A nanobody against a helicase ATP-binding domain-containing protein

The target, a helicase ATP-binding domain-containing protein from Puccinia coronata f. sp. avenae, or possibly one domain of it, has the sequence: MGLGKTLTTLALILKTSHQARDFGDSPPPFENTSRCGATLVICPKATLTNWEHEITTHFAKNSIPYSIFYGRGRDRIPKETLKSSMVVLTSYDLIGTSGNPLHTKQNTIESLNMEWYRIVLDEAQ

The starting binder is a nanobody of 114 residues: DVQLQESGGGLVQAGGSLRLSCAASGSVSLGYTSGWWRQAPGKEREFVARIQRGEPPRLADSVKGRFTISIDSAENTLALQMNRLKPEDTAVYYCFAINNRIYWGQGTQVTVSS

A model of the two together, with the target as the first chain:
Amino acid sequence: MGLGKTLTTLALILKTSHQARDFGDSPPPFENTSRCGATLVICPKATLTNWEHEITTHFAKNSIPYSIFYGRGRDRIPKETLKSSMVVLTSYDLIGTSGNPLHTKQNTIESLNMEWYRIVLDEAQ
Amino acid sequence: DVQLQESGGGLVQAGGSLRLSCAASGSVSLGYTSGWWRQAPGKEREFVARIQRGEPPRLADSVKGRFTISIDSAENTLALQMNRLKPEDTAVYYCFAINNRIYWGQGTQVTVSS
Repeated sequence: MGLGKTLTTLALILKTSHQARDFGDSPPPFENTSRCGATLVICPKATLTNWEHEITTHFAKNSIPYSIFYGRGRDRIPKETLKSSMVVLTSYDLIGTSGNPLHTKQNTIESLNMEWYRIVLDEAQ
Repeated sequence: DVQLQESGGGLVQAGGSLRLSCAASGSVSLGYTSGWWRQAPGKEREFVARIQRGEPPRLADSVKGRFTISIDSAENTLALQMNRLKPEDTAVYYCFAINNRIYWGQGTQVTVSS
């Protein structure tokens, strides 16, 4: 587990929060798209809770608003909730046109049709 | 409509080599961040390798020293050279590209027989 890199990444996200908000408030480049000021973190399924733990343990309450885009309930997350987040956590299984085999009719990251301020890959093994 | 297309997969004996290629079409740029993920049957997709602008290439520990990743900017293609293949490398390999969006190919099968 890349323990120090999670904290370093979260600190960077906080440091750049003004630029991220400006990006999210800017007009989208295409019709039917939207911009999201959140940092999208793509990680292995097993490490989602580690990111959540790091946010809640090492940062002041509510200083890093976040959403988890994972599981069957992800379709109920309004786009405005994602756009108001500083961090959106998801897994590699939610990326791609084929989607997760267990959730073939549900949204993937691509189907949201969003441009993200930053996309971070958690490359942990 | 597919924005990334993988090719070069196939059946190879252990110890052999394969070169995967990923062609990016239209407005998709490989120049910011691009790379490869793989998924073996019954397992989660896992990171294999990526190139990120301004940083050295990064490879998963399980493939370091055996795999090499490169971009041909003129051809707008991404390559994964896979040497000394092991049966554990058997998987579907997916290329990806990241701009302000993430793009993902349909995958190419690599099967390594012992």

Numbering runs sequentially along each chain and follows no antibody scheme. All structures and binding outcomes here are computed, and none is measured.

The site combines a nonpolar surface with charged margins. The target's helical Y92 and I95 and strand residues I119 and L121 meet the binder's framework and third variable loop, CDR3, which also reaches the target's E115 and W116. The second variable loop, CDR2, faces the target's loop residue E123 and the nearby K5. Each step mutates the best design so far, called the reference, and is judged against it.

Step 1 makes R58I in CDR2, where the arginine forms a salt bridge with the target's E123 but lies close to its K5. The variant is predicted to be a better binder and becomes the reference. The isoleucine still rests against E123, so relief of repulsion from K5 may outweigh the lost bridge.

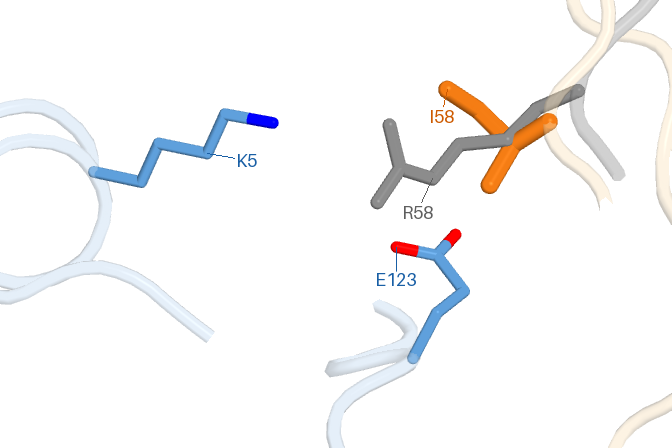
R58I beside target K5 and E123, with the old side chain gray, the new one orange and target residues blue. Dashes in these pictures mark polar contacts in a single prediction; the text goes by what most predictions agree on, which may be fewer bonds.

Step 2 combines R50K, N100G and R101S. In CDR2, R50 pairs with the target's E123. In CDR3, N100 touches target F23 and E115 and hydrogen-bonds to the W116 backbone, while R101 contacts target N113 and E115. The mutations greatly reduce predicted affinity and are discarded. No reliable pose emerges to show which is responsible.

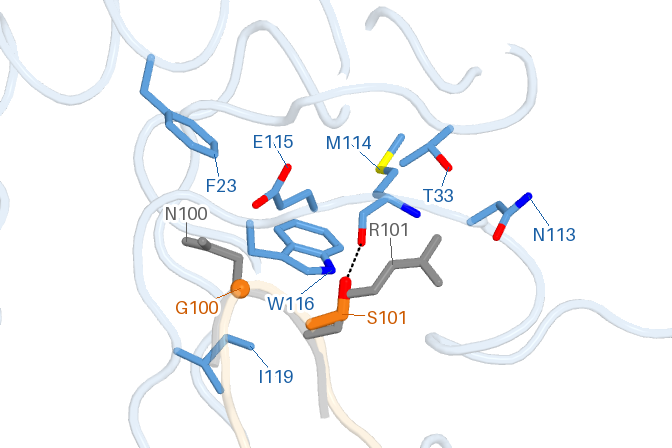
N100G and R101S, with target F23, N113, E115 and W116.

Step 3 makes F96Y, N100L and R101L in CDR3. F96 lies against the target's L121, and the other two hydrogen-bond to its W116 and N113. Binding probably deteriorates sharply, and the reference stands. The complex cannot be placed with confidence, though a buried hydroxyl or the loss of polar side chains could be costly.

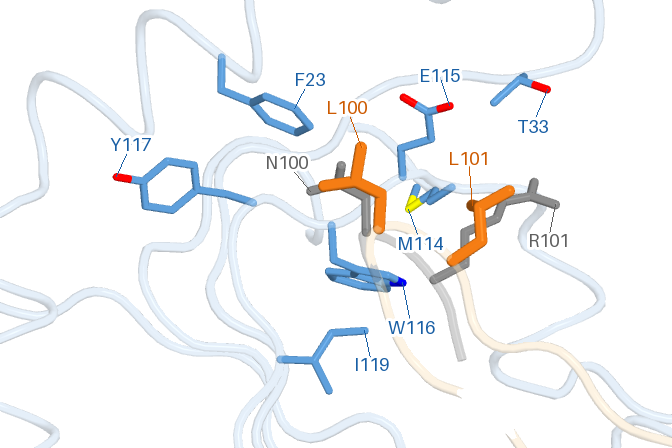
N100L and R101L, with target F23, E115 and W116.

Step 4 makes R50F, I98Y and N99D. R50 bridges to the target's E123, I98 covers its I119 and L121, and N99 grazes I119. The binder is expected to bind far less avidly, and the set is dropped. Its pose is uncertain, but phenylalanine cannot keep the salt bridge, and tyrosine may crowd the strand.

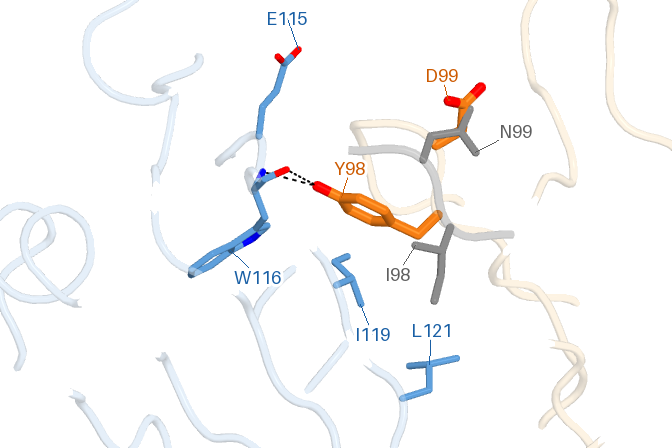
I98Y and N99D, with target W116, I119 and L121.

Step 5 joins N100G and R101S to I102P. The first two old residues hydrogen-bond to the target's W116 and N113, and I102 touches only its I95. The variant is modelled as a better binder and becomes the reference.

P102 nestles among the target's L40, I42, I95 and I109, G100 keeps the backbone bond to its W116, and S101 makes only light contact. The binder's Y103 and W104 gain target E110 and Y92 respectively, while its W37 leaves I95 and its I58 leaves E123. Proline may both fill a nonpolar hollow and stiffen the loop, although no variant isolates its effect.

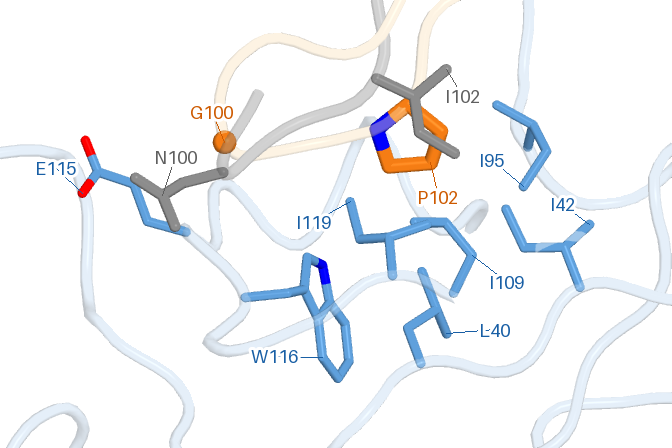
I102P and N100G, with target L40, I42, I95, I109 and W116.

Step 6 makes R50K, F96L and N99R. R50 pairs with the target's E123, F96 touches its L121, and N99 now has no lasting partner. The mutations enhance predicted affinity and are carried forward. K50 and L96 keep the same partners and R99 finds none, so the contacts do not explain the gain.

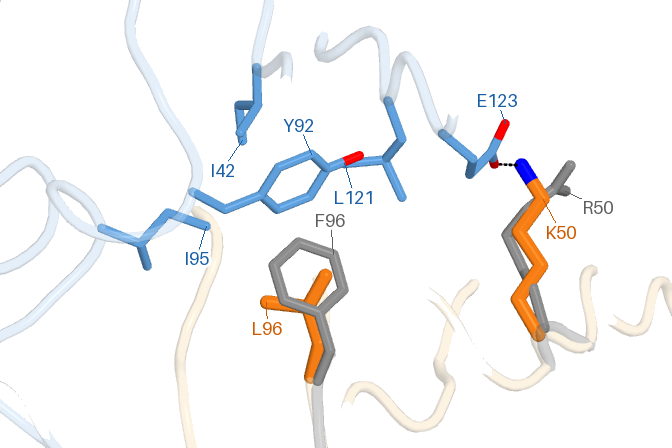
R50K and F96L, with target I95, L121 and E123.

Step 7 makes S101E alone, at a serine that brushes the target's I109, M114, W116 and I119. Binding is predicted to deteriorate greatly, so serine stays. No dependable pose is found. The likely difficulty is a longer, charged side chain beside nonpolar residues, with the target's acidic E110 and E115 also in the neighbourhood.

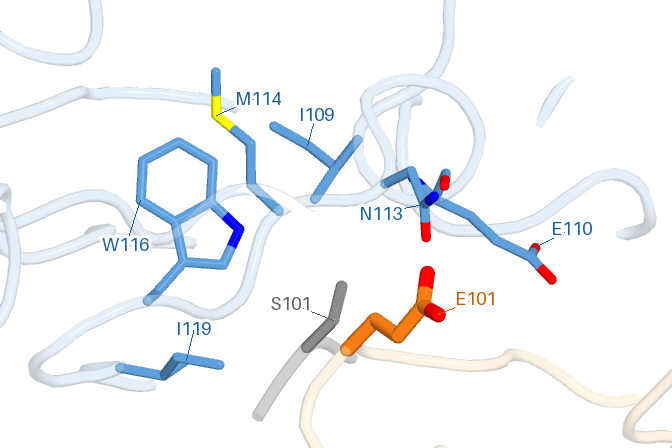
S101E, with target I109, E110, M114 and W116.

Step 8 makes K50R, R99Q, G100T and P102Q. R99 is free, while K50 holds the target's E123, G100 its W116 backbone and P102 its nonpolar hollow. The binder is expected to bind far less avidly, and the reference is kept. The geometry is unresolved, but a polar glutamine plausibly suits the hollow poorly, and branched threonine may strain the loop.

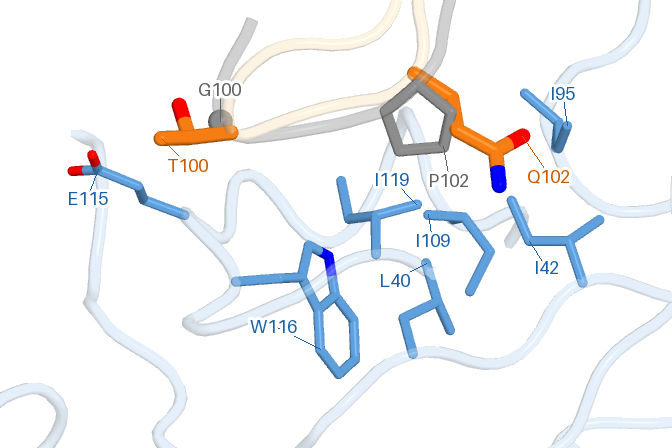
P102Q and G100T laid onto the reference pose, with target L40, I42, I95 and W116.

Step 9 makes R53D, P56S and I58K, at CDR2 positions with no persistent target contact. The variant is predicted to be a much worse binder and is set aside. It docks differently, with D53 hydrogen-bonded to the target's N62 and the other two residues unengaged. The new bond evidently does not make up for leaving the earlier pose.

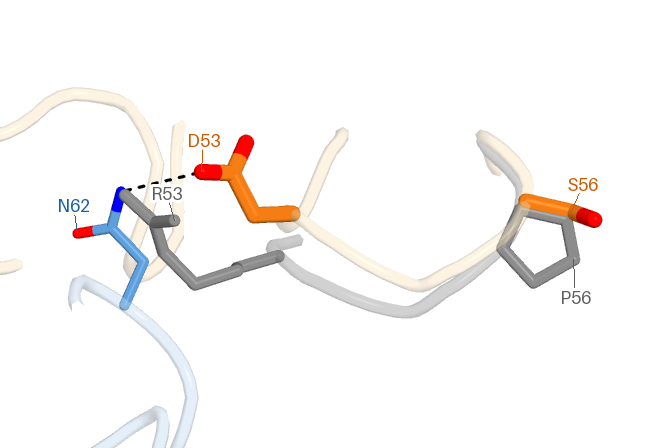
R53D and P56S with target N62, the old binder laid onto the new pose.

Step 10 rewrites part of CDR3 with G100I, S101T, P102S and Y103H. This stretch runs from the target's W116 through the hollow to its E110. The mutations strongly reduce computed affinity and are not kept. Without a trustworthy pose the cause is open, though replacing both glycine and proline probably alters the loop's shape.

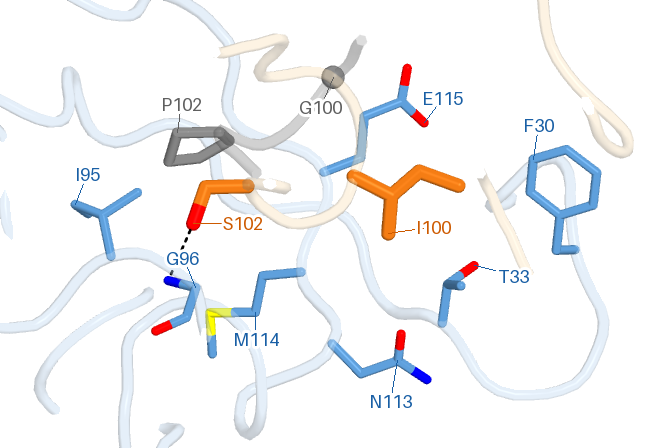
P102S and G100I, with target I95, G96, M114 and E115.

Step 11 makes K50R, S101R and P102N. K50 bridges to the target's E123, S101 skims its M114 and nearby residues, and P102 fills the hollow. Modelled binding deteriorates steeply, leaving the reference unchanged. No clear arrangement results, but once again a polar residue is offered to a nonpolar recess, which may contribute.

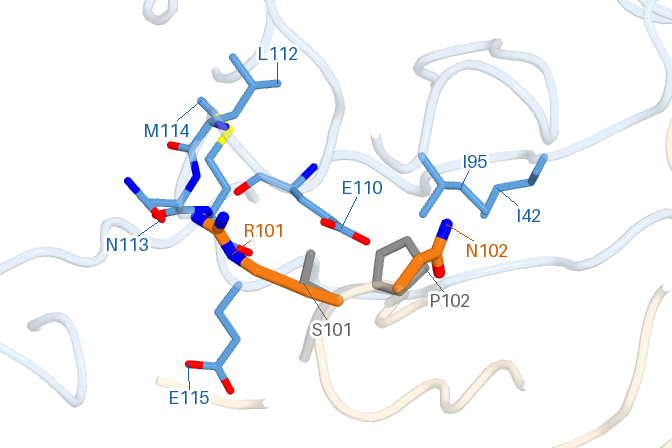
P102N and S101R laid onto the reference pose, with target I42, I95, E110 and M114.

Step 12 makes L96I, I98V and Y103L. L96 and I98 share the target's L121, I98 also touches its I119, and Y103 lies on its E110. The binder is expected to bind far less avidly, and the set is dropped.

I96 and V98 keep their partners, and I96 adds target Y92, but L103 loses E110. Contacts around E123 rearrange, and the binder's framework residues R45 and Y94 both release target S98. Even these mild mutations appear able, together, to shift how the framework sits.

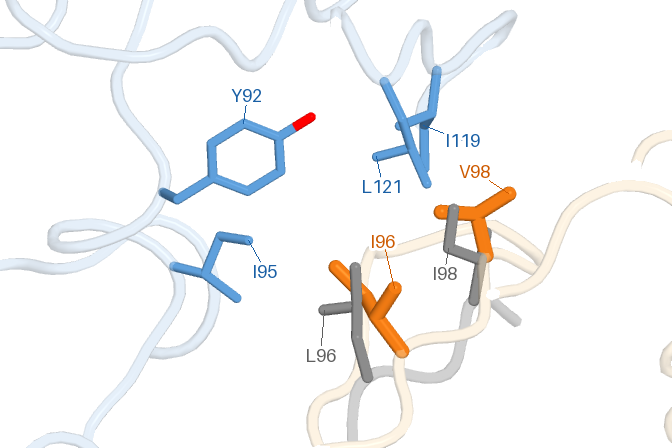
L96I and I98V, with target Y92, I95, I119 and L121.

Step 13 combines Y32S in CDR1 with P56S, I58K and Y103Q. Of the old residues only Y103 has a steady partner, the target's E110. The variant is predicted to be a better binder and becomes the reference.

K58 forms a salt bridge with target E123 despite lying near K5, Q103 only grazes target I95 and E110, and S101 gains a hydrogen bond to the target's M114 backbone. These polar links may account for the gain. P56S and I58K also occur in step 9, so their presence alone does not decide the outcome.

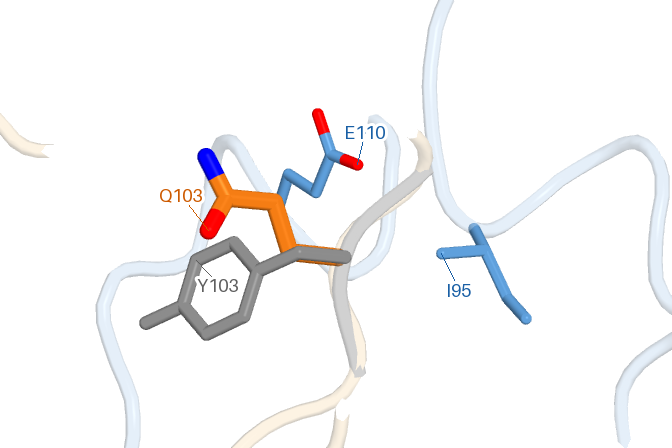
Y103Q, with target I95 and E110.

Step 14 makes G100N, P102S and Q103Y. G100 bonds to the target's W116, P102 occupies the hollow, and Q103 lightly meets target I95 and E110. The mutations greatly reduce predicted affinity and are discarded. The pose is indeterminate. Since earlier references carry Y103, suspicion falls mainly on the loss of glycine and proline.

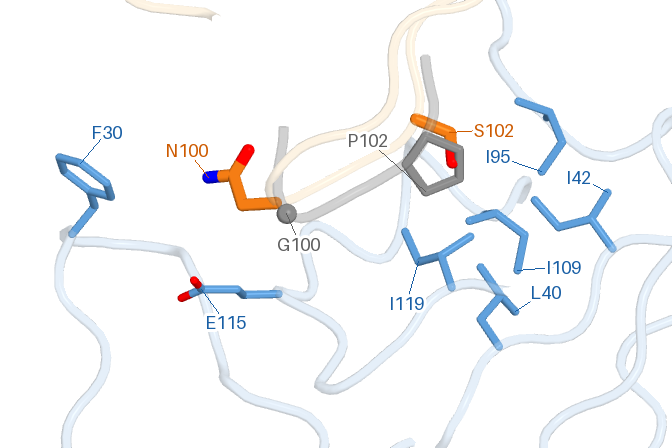
P102S and G100N, with target L40, I42, I95 and E115.

Step 15 makes G100S alone, where glycine pairs backbone to backbone with the target's W116. Binding is predicted to deteriorate, so glycine stays. Serine keeps that bond and adds contact with target E115, but the binder's W37 loses target L121, and its E44 and S101 lose their bonds to the target's K45 and M114 backbones. Even a small side chain here seems to displace the binder enough to loosen distant contacts.

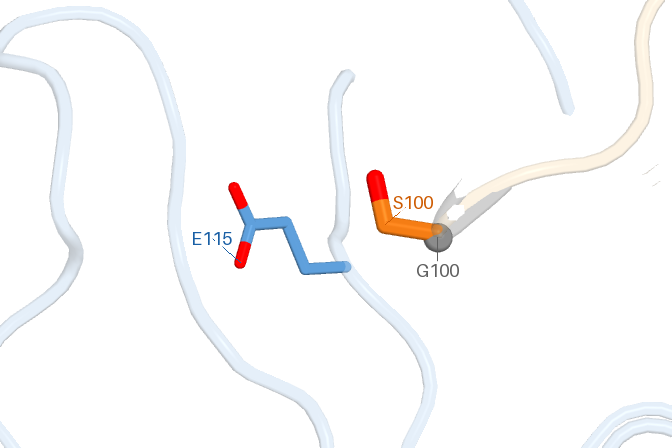
G100S, with target E115.

Step 16 makes K50I, K58Q, G100N and S101V. Both lysines bridge to the target's E123, while G100 and S101 bond to its backbone at W116 and M114. The binder is expected to bind far less avidly, and the reference stands. No pose is credible, but the new side chains can supply neither the salt bridges nor the serine hydroxyl, a likely cost.

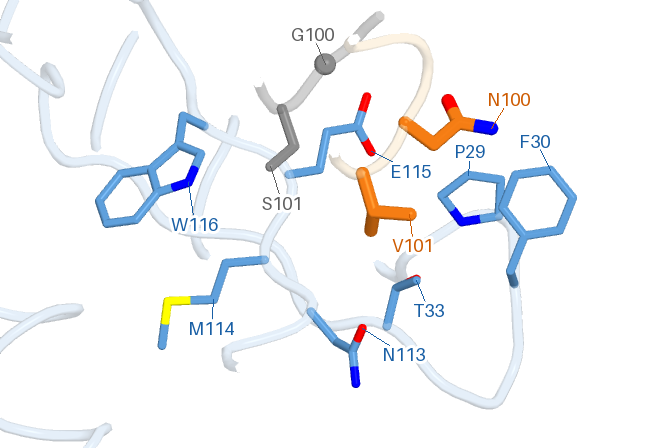
G100N and S101V, with target M114, E115 and W116.

Step 17 makes K58H, I98L and S101L. K58 pairs with the target's E123, I98 covers its I119 and L121, and S101 bonds to its M114. The variant is modelled as a much worse binder and is not kept.

H58 touches E123 without a salt bridge, L98 loses steady contact, and L101 trades the hydrogen bond for packing against target M114 and E115. P102 exchanges target I42 for I119, and the framework loses links to target K45 and S98. The penalty probably sums several of these losses.

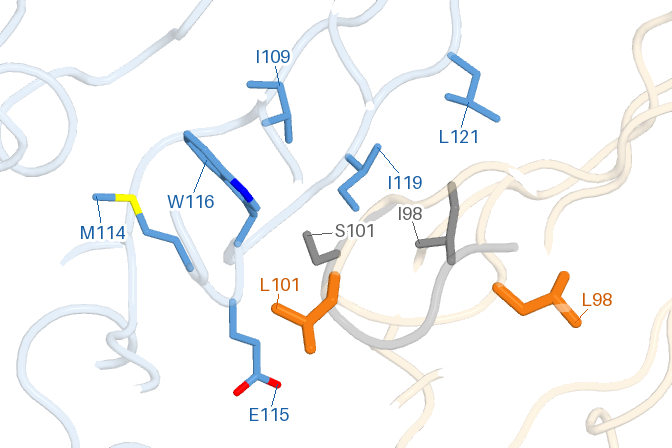
S101L and I98L, with target M114, E115, I119 and L121.

Step 18 makes K58E, L96H and S101R. K58 bridges to the target's E123, L96 lies against its I95 and L121, and S101 bonds to its M114. The mutations sharply reduce predicted affinity and are dropped. No settled pose is available, but glutamate may repel E123, and histidine brings polarity to a nonpolar patch.

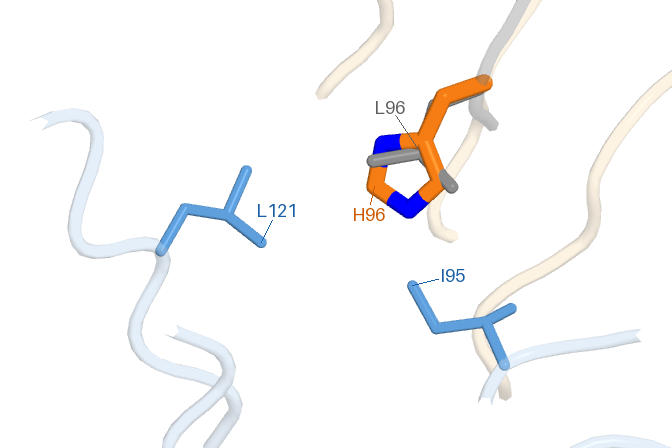
L96H laid onto the reference pose, with target I95 and L121.

The best design is that of step 13, which is predicted to bind far better than the start. It carries Y32S, R50K, P56S, R58K, F96L, N99R, N100G, R101S, I102P and Y103Q.

Its sequence is: DVQLQESGGGLVQAGGSLRLSCAASGSVSLGSTSGWWRQAPGKEREFVAKIQRGESPKLADSVKGRFTISIDSAENTLALQMNRLKPEDTAVYYCLAIRGSPQWGQGTQVTVSS

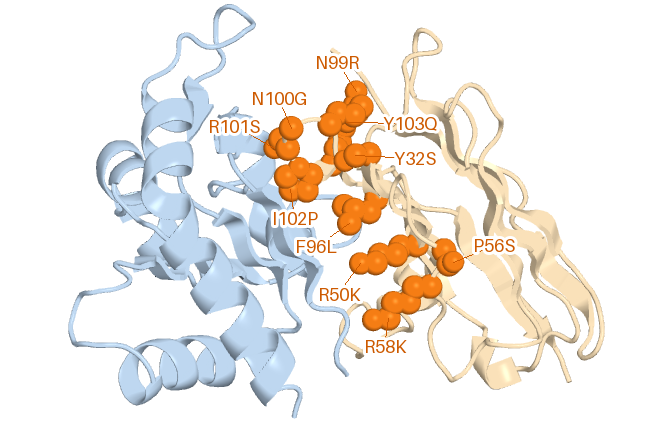
The final complex, with the target pale blue, the binder pale orange and side chains that differ from the start as orange spheres.

The predictions favor a compact CDR3 tip: glycine at 100 against the target's W116 backbone, serine at 101 bonded to its M114, and proline at 102 among its L40, I42, I95 and I109. Single mutations support the first two choices, whereas the case for proline rests on combined ones. Leucine at 96 and isoleucine at 98 cover the target's nonpolar surface around L121. Lysines at 50 and 58 pair with its E123, although isoleucine outperforms arginine at 58, so positive charge near the target's K5 is not always a benefit. The binder's framework completes the interface, with aromatic W37, F47, Y94 and W104 providing packing, and E44, R45 and G105 hydrogen bonds.

The predictions disfavor a side chain at 100 and an acid at 101. Less directly, they argue against bulk at 101, polar residues at 96 or 102, reshaping I98, and removing the positive charge at 50. They also favor keeping the whole binder seated over gaining one local contact at the expense of several distant ones.